The target was an aromatic ring hydroxylating enzyme from Verrucomicrobiota, and its binding site consisted mainly of loops, with a few helical residues.

Target sequence: MGPTKEDVYSALRTCQDPEIPVNIVDLGLVYSVDLAPSAEGAVASVKMTLTSTGCPMSNAIAGEVHKKLLQVPGIRQASVEIVWEPQWRPEMITEEGRRNLNLV

The 75-residue starting minibinder: SERLRKQFEEWMYNSAKQDLEIGLSKEKIKEILEYLEEIFIKYVRYLNNGGKDEKKTIKEIQKIGVKIMKIIFNQ

Co-folded model of the target and the binder:
Amino acid sequence: MGPTKEDVYSALRTCQDPEIPVNIVDLGLVYSVDLAPSAEGAVASVKMTLTSTGCPMSNAIAGEVHKKLLQVPGIRQASVEIVWEPQWRPEMITEEGRRNLNLV
Amino acid sequence: SERLRKQFEEWMYNSAKQDLEIGLSKEKIKEILEYLEEIFIKYVRYLNNGGKDEKKTIKEIQKIGVKIMKIIFNQ
């Protein structure tokens, strides 16, 4: 029984933005998750964005995400791509993210 | 350092551009930029102090980030 996309999203929810105390899934930063089989395990591919360009604190977030993905049982390889299209907008924050920020 | 300052200036420019695009007033954009400067000062102090107290620094920065998000949502 290999990993599922649900397992990937659970791992992604352990990653917080360094400026906003909300996980990257609930901030709406994760644009796609692809999970493909390979000979010795699964390959996870994540495309995500950042809340703004140029933030000096955001350079490490892709590395943290990559590390967390490799900790998922059955994931052999992981790639994380930072993309800028579509541009992140505050409306992409989920209801859970808004609740965590007390934004009603 | 000079590289970090240039990165911060680029960050402020990009933030202001994004905020204008989503329709924030110039007054709110100015307020957000002041908070970005506060975050930058705390981050520079953290780096200059050898990276000590990382968790404390991140919590302080995140408190400021929450204030920024409230400005964005309470236009």

In this first working design, binder Trp11 on helix 1 lay against target Glu19 and Gly54 to Pro56, and binder Tyr43 on helix 2 met target Pro56 and Met57. Helix 3 ran from the target's Gln16 to Pro21 loop to a patch around its Ile93. All structures and outcomes here were computed, and none was tested experimentally.

The first variant, p.Asn14Gln/p.Gln62Trp/p.Lys70Trp, was predicted to destabilize binding greatly. Binder Asn14 had hydrogen-bonded to target Thr53, binder Gln62 to target Gln16 and the Asp17 backbone, and binder Lys70 had rested on target Leu103. The variant could not be placed reliably, leaving the cause unresolved.

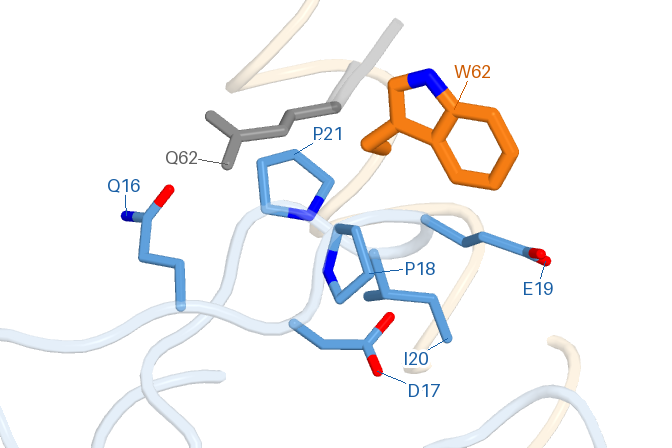
The p.Gln62Trp mutation beside target Gln16 to Pro21, with the old side chain gray, the new one orange and target residues blue. Here and below, any dashes link polar atoms that lie close in one sampled model; the text counts only contacts that most of the models share.

Once p.Glu10Asn was made, the modelled interaction stayed about the same. Binder Glu10 had no steady target contact and Asn10 only grazed target Gly54, so there was apparently little to gain or lose. The mutation was set aside.

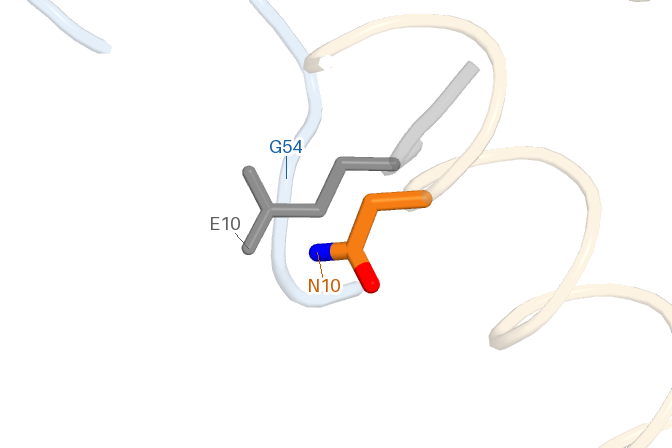
The p.Glu10Asn mutation near target Gly54.

When p.Ala16Leu was introduced, the predicted complex was far weaker, with no dependable binding geometry. Binder Ala16 had no lasting contact with the target, so contacts did not explain the loss. A larger side chain may have crowded the binder's own helices.

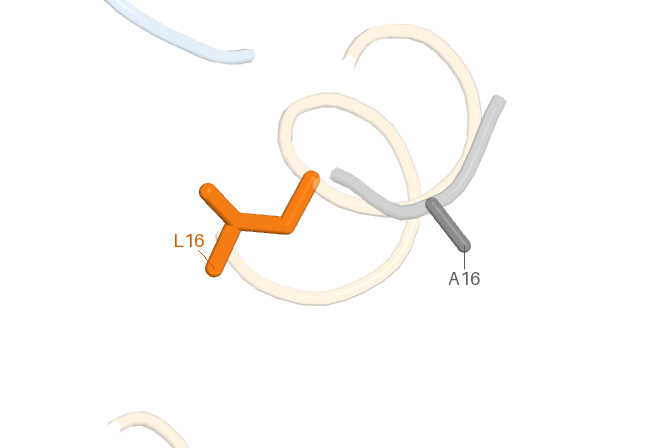
The p.Ala16Leu variant laid onto the earlier design's pose, with no target residue close enough to draw.

The p.Ala16Ile/p.Gln62Arg variant was expected to bind far worse, and its placement was also uncertain. It again enlarged binder position 16, while replacing the glutamine that bonded to target Gln16 and Asp17. Either mutation could have been responsible.

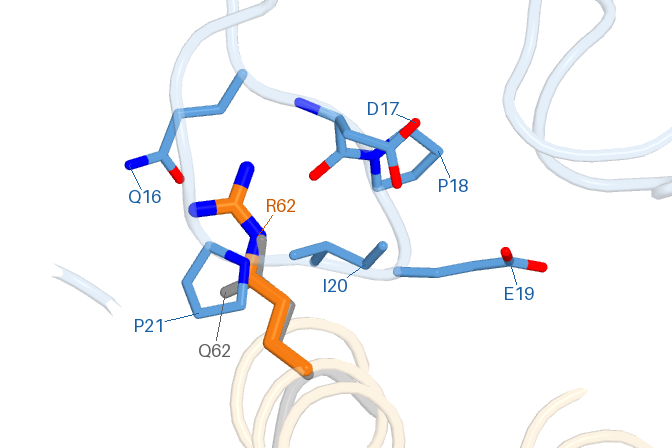
The p.Gln62Arg mutation, overlaid on the earlier design's pose, beside target Gln16 to Pro21.

For p.Glu10Asn/p.Leu36Lys/p.Asn48Lys, predicted binding improved, and this became the working design. None of the replaced residues had steadily touched the target. Binder Asn10 now brushed target Gly54 and binder Lys36 brushed target Ser52, while Lys48 remained off the interface. Since p.Glu10Asn alone had been neutral, the helix 2 lysines probably contributed, perhaps by complementing acidic target residues, but such light contacts offered little explanation.

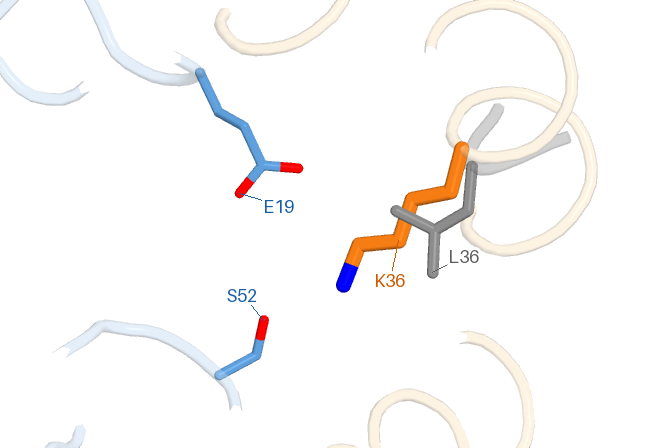
The p.Leu36Lys mutation near target Glu19 and Ser52.

The p.Glu21His/p.Tyr43Met/p.Ile58Arg variant was dropped, its computed binding being far worse. Binder His21 still skimmed target Gln87 and Arg89, and binder Met43 still covered target Pro56 and Met57. Binder position 58, formerly just touching target Pro18, gained a hydrogen bond to the target's Gln16 backbone and a salt bridge to its Glu64. The contacts did not account for the loss, and added polar bonds were evidently no guarantee of improvement.

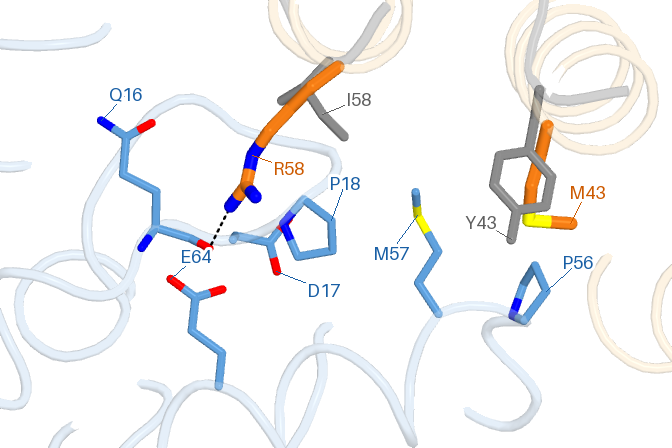
The p.Tyr43Met/p.Ile58Arg mutations with target Gln16, Pro18, Pro56, Met57 and Glu64.

The verdict on p.Met69Val/p.Phe73Tyr was a predicted destabilization of binding. On binder helix 3, the shorter Val69 kept methionine's contact with target Ile20 but lost Leu101. Binder Tyr73 kept target Arg98 and Leu103 but lost Pro90 and Ile93. Reduced nonpolar packing was a plausible cause, though neither mutation was isolated.

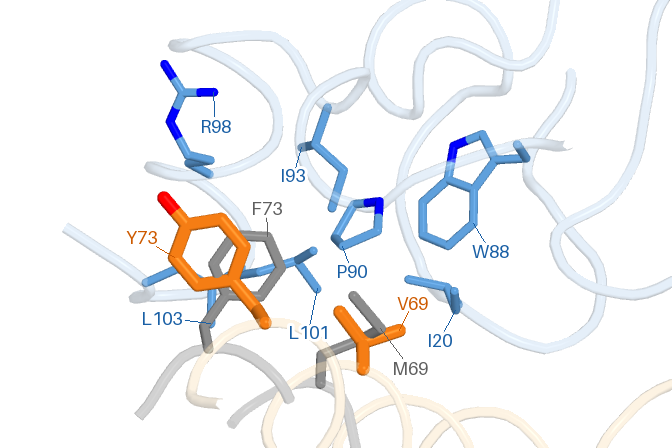
The p.Met69Val/p.Phe73Tyr mutations among target Ile20, Pro90, Ile93, Arg98, Leu101 and Leu103.

Once p.Gln62Lys was made, the modelled interaction was undermined. Binder Lys62 retained the hydrogen bond to target Gln16 but lost glutamine's bond to the target's Asp17 backbone and its packing against Glu19. Fit to this acidic loop seemed to matter more than opposite charge.

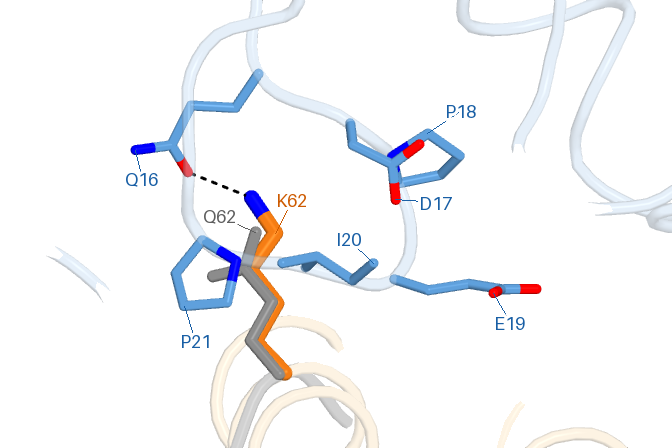
The p.Gln62Lys mutation beside target Gln16 to Pro21.

When p.Gln62His was introduced, the predicted complex was tighter, and the mutation was carried forward. Binder His62 kept the bond to the target's Asp17 backbone and the packing against its Glu19, Ile20 and Pro21, and now leaned on target Gln16 instead of bonding to it. A compact ring that can donate a hydrogen bond probably suited this loop. Elsewhere, binder Lys36 gained a bond to target Ser52, though that had also happened with p.Gln62Lys.

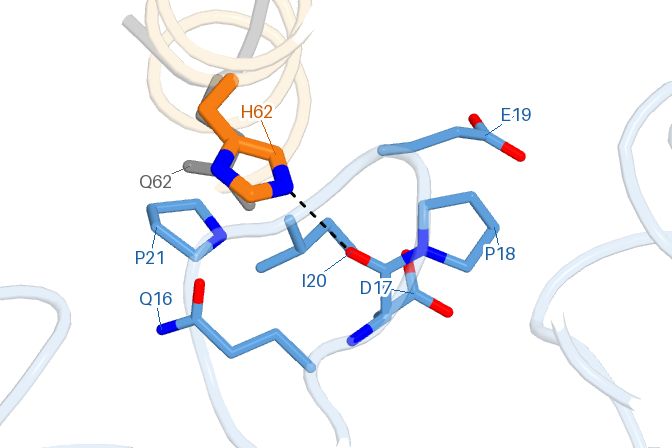
The p.Gln62His mutation beside target Gln16 to Pro21.

The p.Asp19Leu/p.Val44Ala/p.His62Gln variant was expected to bind about equally and was not adopted. Binder Gln62 recovered its hydrogen bond to target Gln16, while binder positions 19 and 44 had no steady target contact before or after. Because histidine had been preferred, the other mutations may have offset its removal.

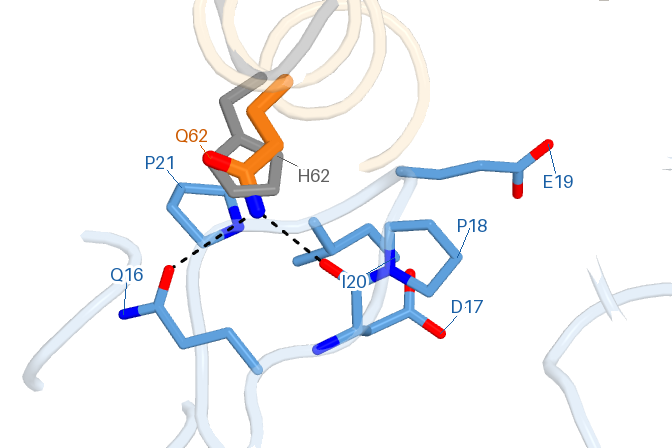
The p.His62Gln mutation beside target Gln16 to Pro21.

For p.Val44Ala/p.His62Gln, predicted binding weakened relative to the working design. Binder Gln62 again exchanged packing against target Gln16 for a hydrogen bond, and the loss agreed with a preference for histidine. The previous variant differed only by p.Asp19Leu, suggesting that binder Leu19 had compensated indirectly, perhaps by stabilizing helix 1.

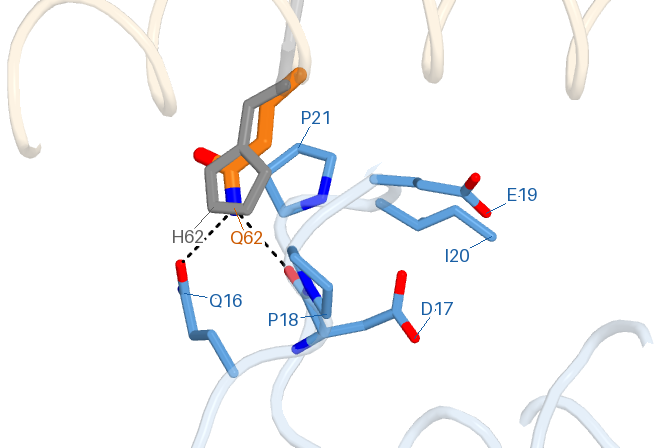
Target Gln16 to Pro21 around the p.His62Gln mutation.

The p.Ile39Lys variant was discarded, with far worse computed binding and no trustworthy placement. Binder Ile39, on helix 2, had lightly touched target Glu19 and Met57. Lysine may have forced a charge into a sheltered space better suited to a nonpolar side chain.

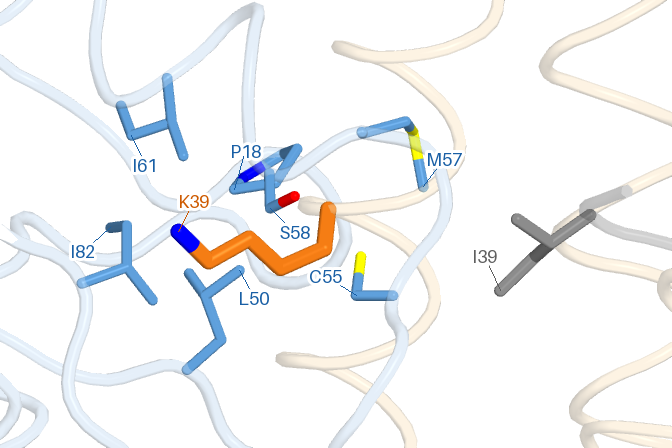
The p.Ile39Lys variant laid onto the earlier design's pose, near target Pro18, Cys55, Met57 and Ser58.

The combination p.Gln18Lys/p.His62Thr/p.Met69Phe was predicted to be strongly destabilizing for binding. Binder Gln18 had hydrogen-bonded to target Thr51 and Thr53, binder His62 had fitted the loop around target Asp17, and binder Met69 had lain against target Ile20 and Leu101. With all of these changed and the new arrangement uncertain, no single mutation could be blamed.

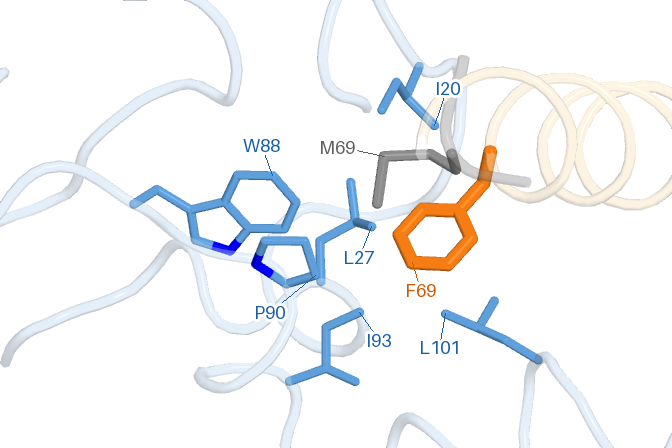
The p.Met69Phe mutation among target Ile20, Trp88, Pro90, Ile93 and Leu101.

Once p.Asn14Glu/p.Gln18Arg was made, the modelled interaction weakened. Binder Glu14 only grazed target Thr53, against which asparagine had packed. Binder Arg18 kept the bond to the target's Thr51 backbone and lay against its Trp88, but lost glutamine's bonds to Thr53. A looser hold on that threonine probably contributed.

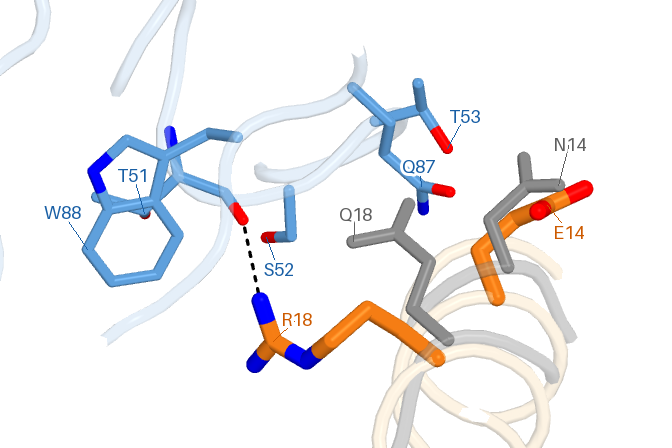
The p.Asn14Glu/p.Gln18Arg mutations with target Thr51 to Thr53, Gln87 and Trp88.

When p.Lys36Arg/p.Phe73Leu was introduced, the predicted complex was tighter, and both mutations entered the working design. Binder Arg36 gave up lysine's bond to target Ser52, merely brushing it and Glu19. Binder Leu73 kept target Ile93 but lost Pro90, Arg98 and Leu103. The benefit may have arisen elsewhere, as binder Gln18 gained a bond to the target's Trp88 backbone, and binder Ile61 and Met69 settled against target Met57 and Thr51, respectively. Neither mutation could be credited alone.

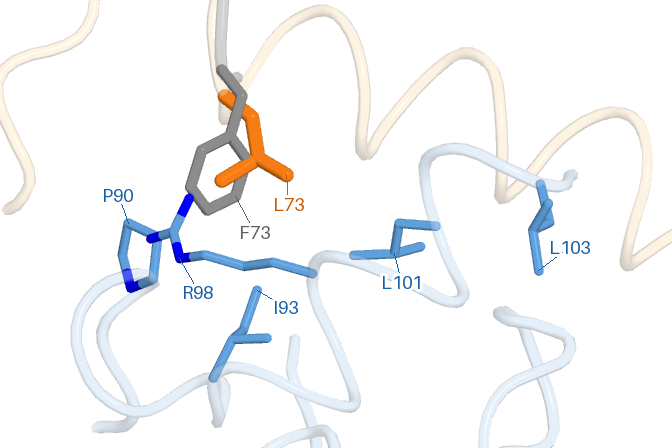
The p.Phe73Leu mutation among target Pro90, Ile93, Arg98, Leu101 and Leu103.

The p.Gln18Arg/p.Arg36Lys variant was expected to bind worse and was not kept. Binder Lys36 regained its bond to target Ser52, but binder Arg18 lost glutamine's bonds to target Thr53 and Trp88. Glutamine's amide both donates and accepts hydrogen bonds, and probably matched these loops better than arginine, whose side chain only donates. The reversal at position 36 may also have mattered.

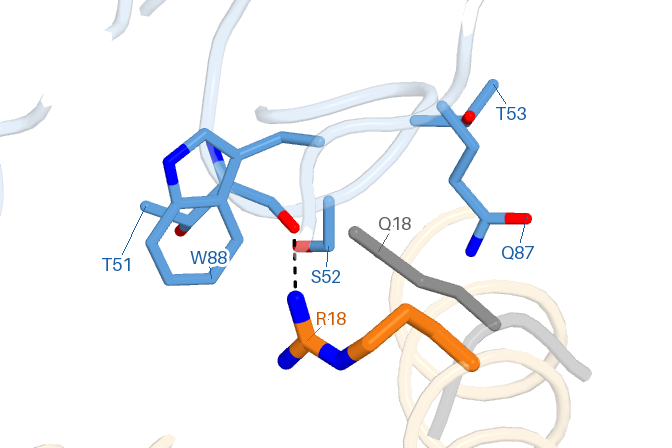
The p.Gln18Arg mutation with target Thr51 to Thr53, Gln87 and Trp88.

The best design overall carried p.Glu10Asn/p.Leu36Arg/p.Asn48Lys/p.Gln62His/p.Phe73Leu and was predicted to bind far better than the starting design, with a confidently modelled interface.

Final sequence: SERLRKQFENWMYNSAKQDLEIGLSKEKIKEILEYREEIFIKYVRYLKNGGKDEKKTIKEIHKIGVKIMKIILNQ

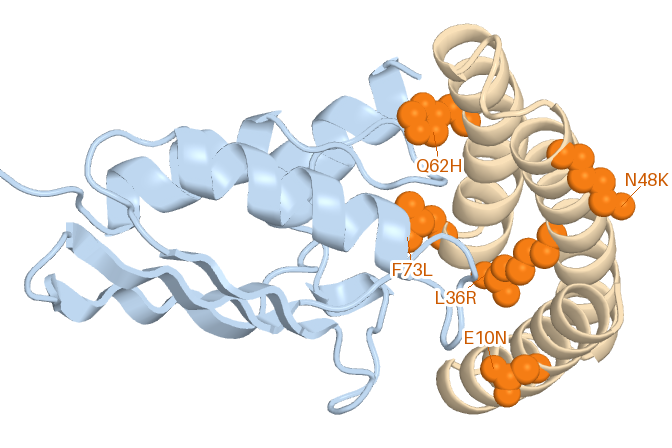
The whole final complex, with the target pale blue, the binder pale orange and side chains that differ from the start as orange spheres.

The predictions favored polar binder side chains that could bond to the target's loop backbones: Gln18 for target Thr51, Thr53 and Trp88, and His62 for target Asp17. The histidine was the only improvement obtained with a single mutation. Around them lay largely nonpolar packing, with binder Trp11 and Phe40 on target Pro56, binder Tyr43 and Ile61 on target Met57, and binder Ile22 and Ile72 on target Pro90. The binder's long, flexible Met69 spanned target Ile20 and Leu101, while its Leu73 met target Ile93.

Within the binder, the predictions favored keeping position 16 small and position 39 nonpolar, and avoiding lysine at 62. Less certainly, because they appeared only in combinations, they disfavored positive charge at 18, tryptophan, arginine or threonine at 62, and valine or phenylalanine at 69.